# Side-chain swaps in a nanobody against a DUF433 protein

The target was a bacterial DUF433 domain-containing protein.

Target sequence: MGATTVKHIKHPYVSFSPKISRGAPVITGTRVRVTDVAIEYDRLGFSPDQIVEAHPHLTLEAVHDALSYYYENRVSLDQKIRKEKDFIKKLSSKSTSFLKKALG

Starting nanobody, numbered sequentially along the chain: QVQLVESGGGMVQPGGSLRLSCAASGFTFKFVFESWVRRAPGKGPEWVSYIDAFLDIILYADSVKGRFTISRDNAKNTLYLQMNSLKPEDTALYYCARARNRYLDTIYWGQGTQVTVSS

Co-folded model of the target and the binder:
């Protein structure tokens, strides 16, 4: 029992990739950031069921895993949320991404 | 199936005011990205204003800043556009567009409400 080292996967539904959100933690197999789930849950008051309903391909286990990861890393992830908000506010008068998608 | 219904359009003289509404038909979906888009005669679509609830920001096109105010009533799940100091160039068909996530995986559109500003 004690001779084998086993690495535990603490958050099987959270992954990191330089290609996705500049390496920010995302729900595995999606572009949905852990911080987006946390904002929906904590600040916007969505239930886990409502979060799953609002996003294609999310599951309750993935949402709960993302929230667990968020609370373990809350100080650093809250800082990232604040930094992104400040950055986007500086650029927001020139943002056209919603219009490009909406207008096609 | 969610349907959005705009109302509040009509004819008004320059300098007048109108308040547009966009109600979700009998449904209580939460929306996090909400906007007004207009299409003037002979022109392509132009965004007017949006709310990003994620970033807690509200933006306006330069052409409407100071005259238009976007707002929402969460209890009624209704988006509003208060339009003051209307000009002939504001004449357009006004649409609301609303999304449940910031990735815009599904965008719900209304059918539009006509605003005509003429003397």

The structures and binding effects described here are model predictions, and experiments might show something different.

Trial 1. Swapping the binder's Asp56 to Asn and Asn101 to Asp sharply decreased predicted affinity relative to the starting design, which remained the baseline. Asp56 had only grazed the target, whereas Asn101, in CDR3, had hydrogen bonded to the backbone of target Ala54 and rested against His55. The variant could not be placed reliably, so the cause is uncertain, but a negative charge may have suited that backbone contact poorly.

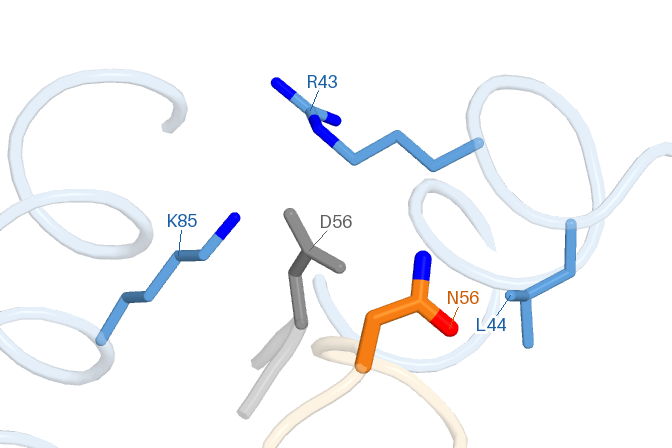
Asp56 to Asn near target Arg43, Leu44 and Lys85, with the old side chain in gray, the new one in orange and target residues in blue. Dashes in these pictures mark polar contacts in a single prediction; only those that persist from model to model count as bonds in the text.

Trial 2. Changing Tyr103 to Lys and Leu104 to Tyr was computed to be strongly unfavorable. Binder Tyr103 had hydrogen bonded to target Asp36 and the backbones of Arg31 and Arg33, while lying against Arg31, Val32 and His55. Binder Leu104 had touched target Phe98. No dependable pose emerged. Lysine may have been repelled by the arginines, though the bulkier residue at 104 could also have contributed.

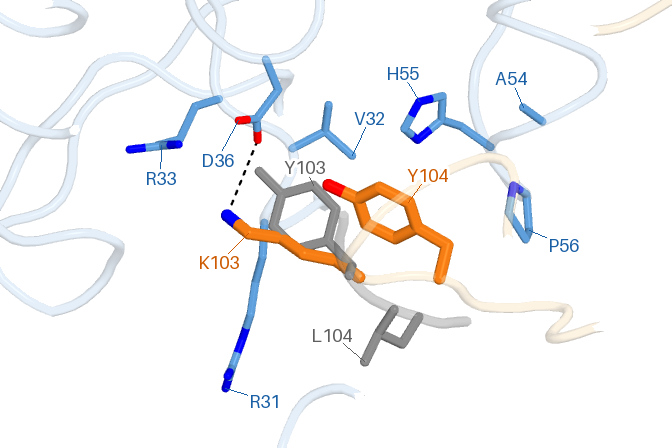
Tyr103 to Lys and Leu104 to Tyr, with target Arg31, Arg33, Asp36 and His55.

Trial 3. With Lys30 to Thr and Leu55 to Gln, predicted affinity decreased steeply. In CDR1, Lys30 had lain against target Phe46 and hydrogen bonded to the Gly45 backbone. In CDR2, Leu55 had met target Ile88. The new binding geometry was uncertain, but shortening one side chain and making the other polar could each have cost hydrophobic contact.

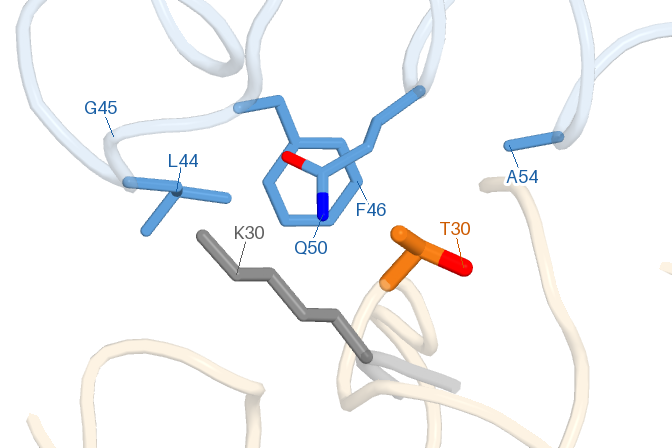
Lys30 to Thr, laid onto the baseline pose beside target Leu44, Gly45 and Phe46.

Trial 4. The pairing of Ala97 to Val with Tyr103 to Asn was predicted to be deleterious. Binder Ala97 had made no consistent contact, which puts more suspicion on position 103. Asparagine can hydrogen bond but may have been too short to reach the tyrosine's partners, including target Asp36. Without a trustworthy pose, an indirect effect of the valine also remained possible.

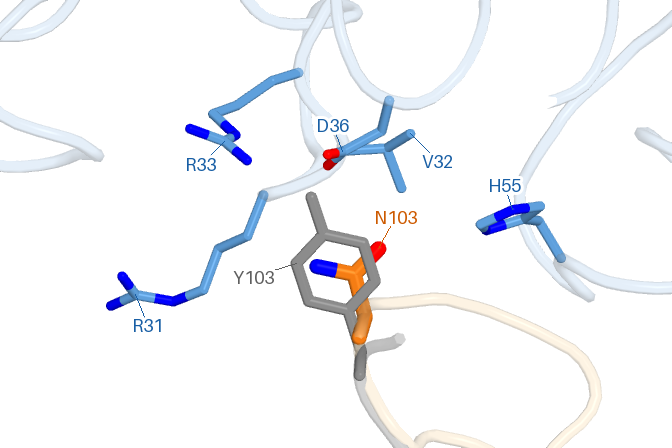
Tyr103 to Asn among target Arg31, Val32, Arg33, Asp36 and His55.

Trial 5. Ser35 to Thr together with Leu104 to Glu was computed to be unfavorable. Binder Ser35 had no regular partner, while Leu104 had leaned on target Phe98. A carboxylate is a poor substitute for leucine against an aromatic ring, which offers a plausible explanation, although the variant gave no reliable complex to inspect.

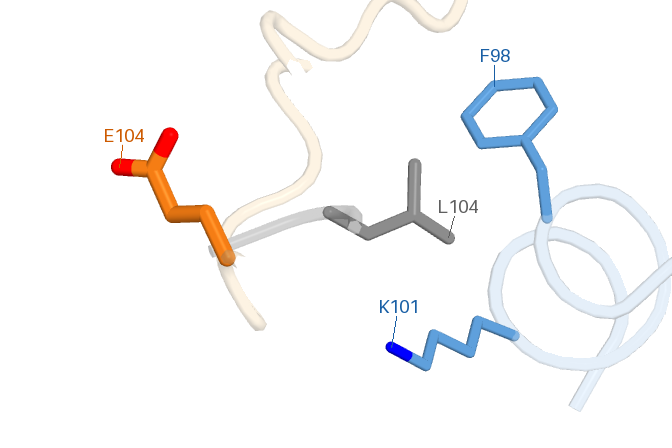
Leu104 to Glu beside target Phe98 and Lys101.

Trial 6. Swapping Lys30 to Met and Ile107 to Trp decreased predicted affinity. Methionine could not reproduce the lysine side chain's hydrogen bond to target Gly45, and tryptophan added considerable bulk where binder Ile107 had met target Ala102. The variant's placement was unresolved, and this trial alone could not separate the two effects.

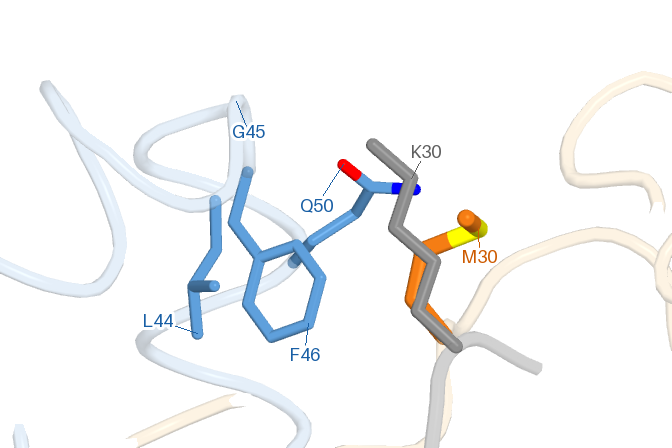
Lys30 to Met near target Leu44, Gly45, Phe46 and Gln50.

Trial 7. Lys30 to Met, this time with Tyr103 to Gln, was predicted to be neutral, so the baseline stayed. Met30 retained contact with target Phe46, hinting that tryptophan had been the difficulty in trial 6. Gln103 preserved much of the tyrosine's role, touching target Arg31 and Val32, hydrogen bonding to Asp36, and making backbone hydrogen bonds with Arg31 and Lys101. Elsewhere, the binder gained contacts with target Ser95 and Leu99, while its Arg102 lost a salt bridge to target Asp36. An aromatic ring at 103 appeared dispensable.

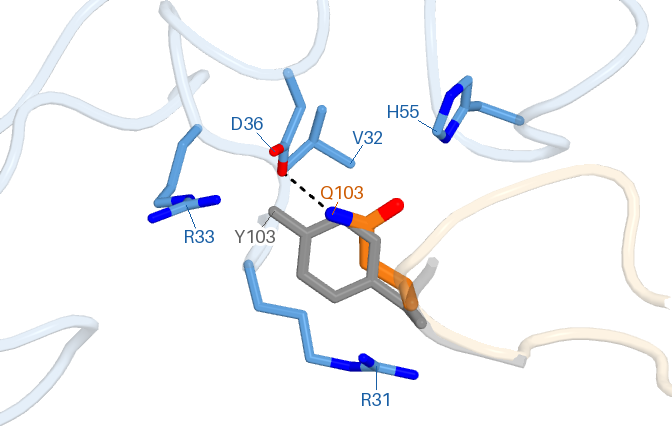
Tyr103 to Gln with target Arg31, Val32, Arg33 and Asp36.

Trial 8. Predicted affinity hardly moved with Phe33 to Trp and Asp56 to Trp. Binder position 33 gave up its contact with target Phe98 and only brushed Leu99, while binder Trp56 just reached target Lys85. Neither large ring found much surface to cover. The binder also gained a hydrogen bond to the backbone of target Leu44, but lost one to Arg43 and a contact with Ser92.

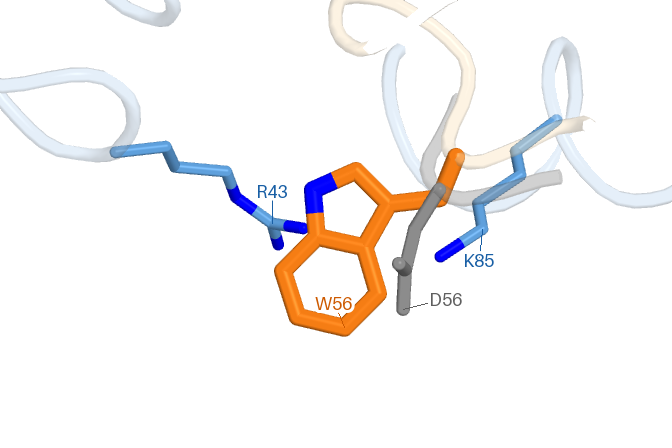
Asp56 to Trp beside target Arg43 and Lys85.

Trial 9. Ala97 to Met plus Arg100 to Lys was computed to be neutral. Position 97 still had no lasting target contact. Binder Lys100 kept the arginine's hydrogen bond to the target Glu53 backbone and its contact with Ala54, but dropped the salt bridge to Glu53. Binder Phe29 picked up contact with that glutamate, while Phe54 and Leu59 lost some interactions. This salt bridge did not seem essential.

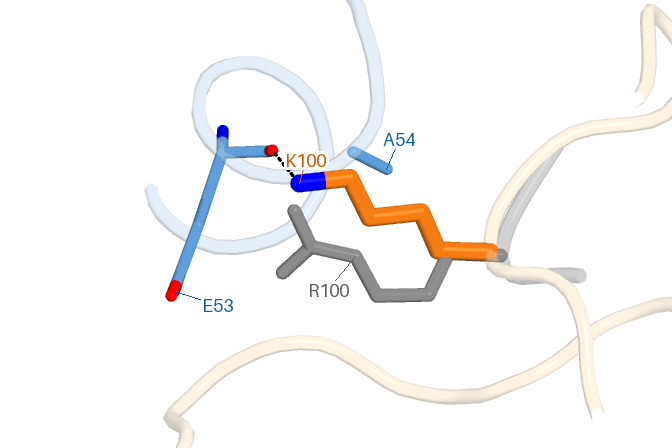
Arg100 to Lys next to target Glu53 and Ala54.

Trial 10. Combining Lys30 to Met with Tyr103 to Asp was predicted to be highly deleterious. This variant differed from the neutral one in trial 7 only by having aspartate instead of glutamine at 103, which isolates that residue. No credible pose was found, but aspartate is shorter and would bring a negative charge toward target Asp36, plausibly replacing a hydrogen bond with repulsion.

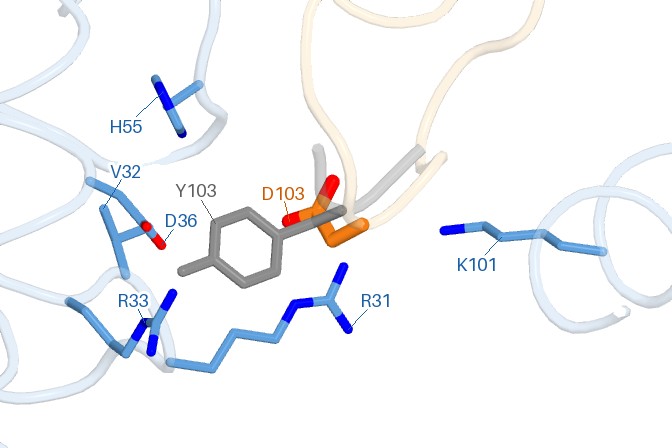
Tyr103 to Asp, laid onto the baseline pose near target Arg31, Arg33 and Asp36.

Trial 11. Predicted affinity decreased with Ser35 to Gly and Tyr103 to Val. Valine's short, nonpolar side chain could not supply the hydrogen bond that tyrosine had made to target Asp36. Glycine removed no steady contact, though it may have loosened the binder locally. Both ideas remained tentative because the complex was poorly defined.

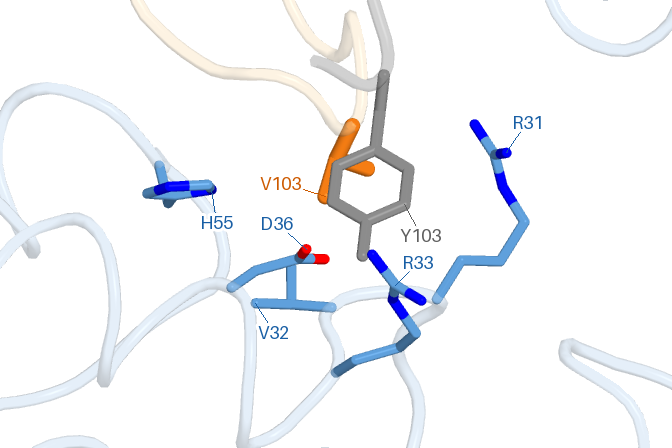
Tyr103 to Val with target Arg31, Val32, Asp36 and His55.

Trial 12. Leu55 to Asp and Tyr103 to Leu were together computed to be very unfavorable. The first swap put a charge where the binder had met hydrophobic target Ile88, and the second removed a polar group from beside target Asp36. Either mismatch might explain the result, and the model settled on no convincing arrangement.

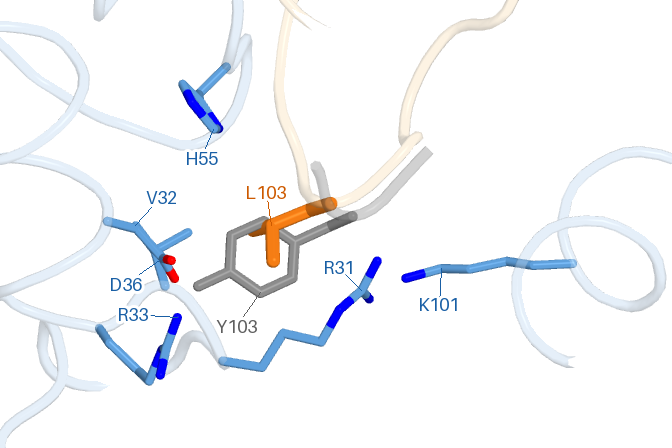
Tyr103 to Leu among target Arg31, Arg33, Asp36 and Lys101.

Trial 13. A large decrease in predicted affinity followed Leu55 to Glu and Asp105 to Trp. Binder Asp105 had formed a salt bridge with target Arg31 and touched Pro56, and tryptophan could not keep that charge pairing. Position 55 again lost its hydrophobic match to target Ile88. With no reliable pose, neither swap could be singled out.

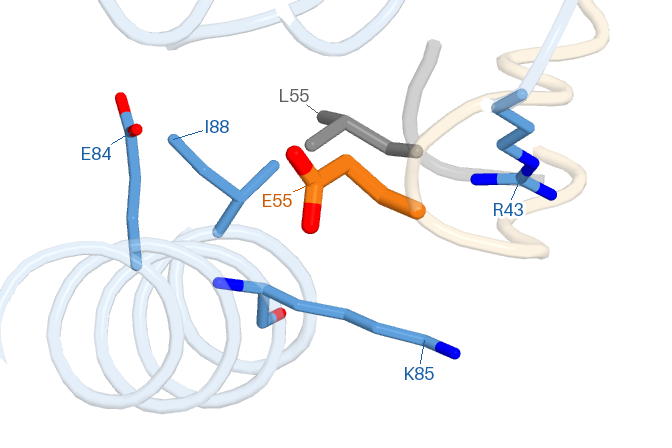
Leu55 to Glu near target Arg43, Glu84, Lys85 and Ile88.

Trial 14. Val32 to Thr with Phe33 to Ile was predicted to be neutral. Threonine, similar in shape to valine, stayed against target Phe46 and also reached Leu44. Isoleucine maintained the contact with target Phe98, and binder Tyr50 gained one with target Ser95. These CDR1 replacements apparently did much the same job as the originals.

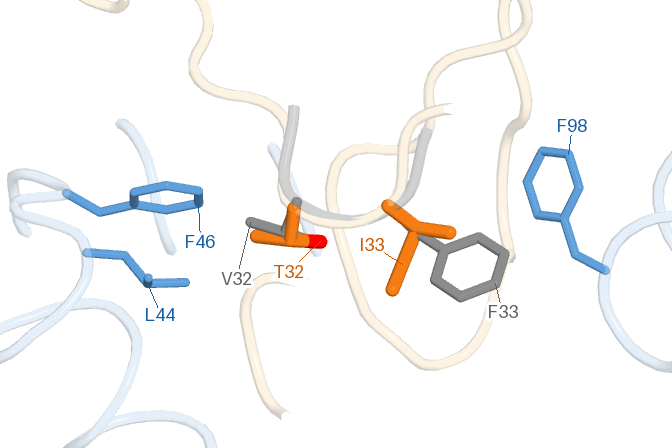
Val32 to Thr and Phe33 to Ile, with target Leu44, Phe46 and Phe98.

Trial 15. Changing Lys30 to Arg and Phe33 to Asp left predicted affinity about level. Arg30 still lay against target Phe46, with its hydrogen bond moving from the Gly45 backbone to that of Leu44. Even aspartate at 33 kept contact with target Phe98, suggesting a permissive position. The binder added contacts with target Ser95 and Leu103, while its Tyr103 lost the hydrogen bond to target Arg31.

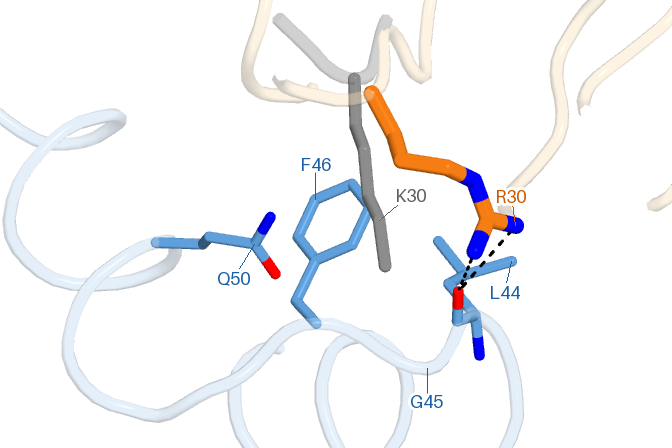
Lys30 to Arg beside target Leu44, Gly45 and Phe46.

Trial 16. Asn101 to Pro alongside Ile107 to Gln was computed to be unfavorable, leaving the starting design as the baseline. Proline could not donate the asparagine's hydrogen bond to target Ala54, and its ring may have distorted CDR3. Glutamine made the residue facing target Ala102 polar. The modelled complex was too uncertain to distinguish these possibilities.

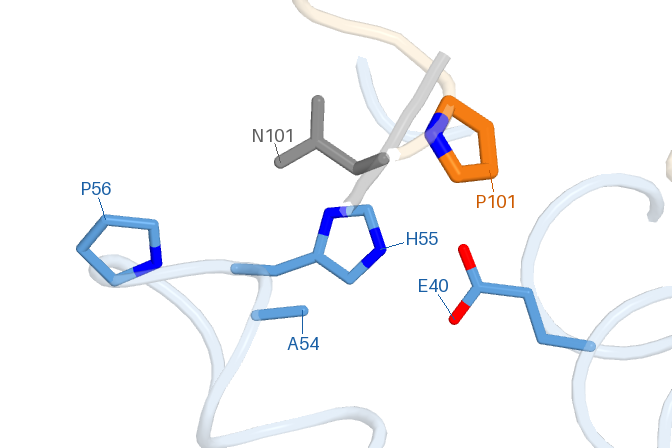
Asn101 to Pro near target Glu40, Ala54, His55 and Pro56.

Trial 17. With Phe54 to Arg and Leu59 to Asn, predicted affinity increased, and both swaps entered the baseline. Binder Phe54 had sat against target Asp36, Ile39, Glu40 and Leu44, a partly acidic surface. Arginine kept the Ile39 contact and formed salt bridges with target Asp36 and Glu84, despite the nearby positive charge of Arg33. Binder Asn59 lost the leucine's contact with target Ser92 and found no steady replacement. Elsewhere, backbone hydrogen bonds appeared with target Leu44 and Lys85, and one with Arg31 disappeared. The salt bridges were the likeliest source of the gain, although Arg54 was not tested alone.

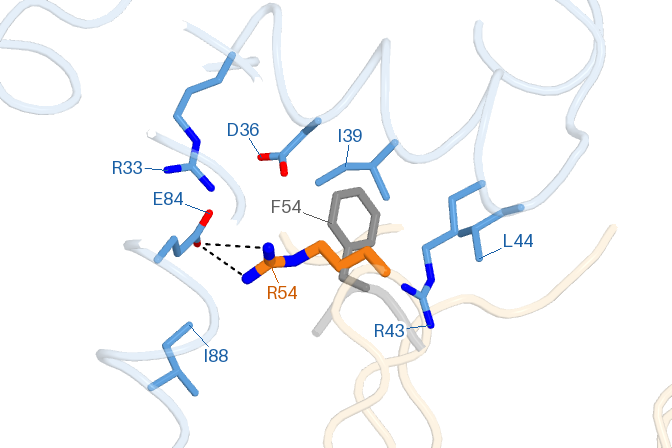
Phe54 to Arg among target Arg33, Asp36, Ile39 and Glu84.

Trial 18. Asn59 to Leu, a reversion, and Asn101 to Val were together predicted to be beneficial, and this became the baseline. The pose shifted, and the restored Leu59 now nestled against target Ile88, Lys89 and Phe98. Val101 gave up the hydrogen bond to target Ala54 but fitted against Ala54 and His55, so losing that bond was probably not enough to explain trials 1 and 16. Binder Phe33, Trp47 and Tyr50 gained contacts with target Leu103, Phe98 and Ala102, respectively, while a few other contacts lapsed. Better hydrophobic packing may explain the improvement, but the credit cannot be divided between the swaps.

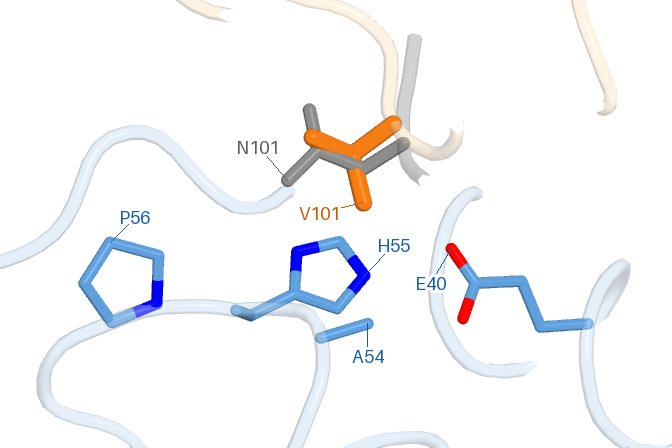
Asn101 to Val beside target Glu40, Ala54, His55 and Pro56.

Trial 19. Leu59 to Tyr with Arg100 to Val was computed to be strongly unfavorable, and neither swap was kept. In the shifted baseline, binder Arg100 had formed a salt bridge with target Glu40 and rested on Phe46 and Ala54. Valine lacked the charge and reach that lysine had preserved in trial 9. Tyrosine may also have crowded the leucine's site by target Ile88 and Phe98, though no dependable pose was available to check.

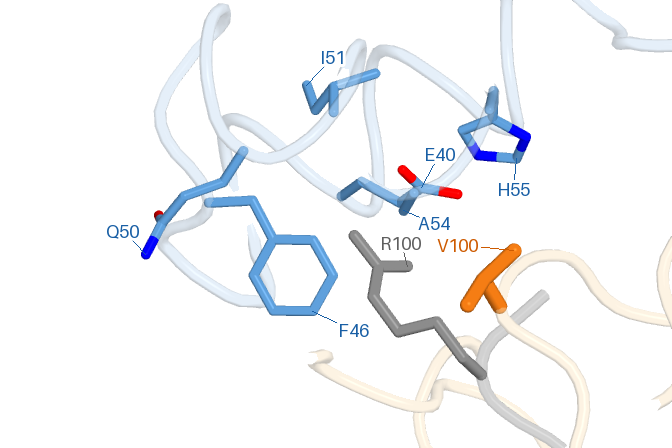
Arg100 to Val with target Glu40, Phe46 and Ala54.

The best design was the one from trial 18, which differed from the start only by Phe54 to Arg and Asn101 to Val. Its predicted binding was far better than the starting design's, with moderate confidence in the modelled interface.

Final sequence: QVQLVESGGGMVQPGGSLRLSCAASGFTFKFVFESWVRRAPGKGPEWVSYIDARLDIILYADSVKGRFTISRDNAKNTLYLQMNSLKPEDTALYYCARARVRYLDTIYWGQGTQVTVSS

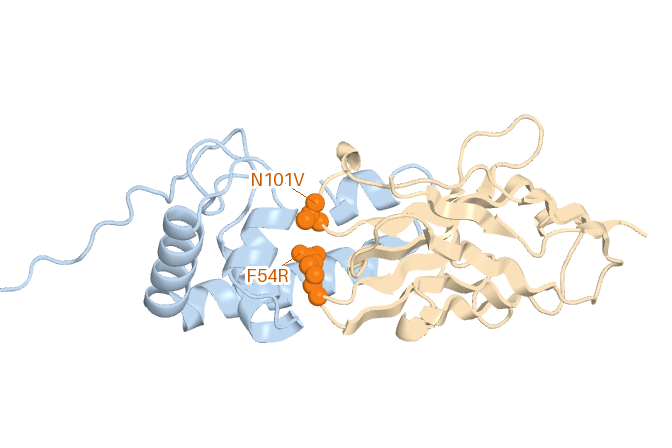
The whole final complex, with the target in pale blue, the binder in pale orange and the side chains changed from the start as orange spheres.

Against this target, the predictions favor long, positive side chains facing the acidic residues: binder Arg54 with target Asp36 and Glu84, binder Arg100 with target Glu40, and binder Arg102 with target Asp36. They also favor hydrophobic coverage of the target's C-terminal helices. Binder Leu55, Ile57 and Leu59 cover the stretch from target Glu84 to Lys89, while binder Trp47, Tyr50, Leu104, Ile107 and Trp109 cover target Phe98 to Leu103.

Within CDR3, the predictions favor a compact nonpolar valine at 101, facing target Ala54 and His55. At binder position 103 they favor a long, uncharged residue capable of hydrogen bonding, with glutamine the only tolerated replacement for tyrosine among those tried. Binder positions 30, 32 and 33 accepted several swaps in the starting design without a predicted gain.

The changes to avoid are less certain, because swaps came in pairs. On the binder, the predictions disfavor polar or acidic residues at 55, valine at 100, aspartate or proline at 101, and charged, short or purely aliphatic residues at 103. At 104 and 107, they favor keeping leucine and isoleucine over introducing polar side chains or large rings.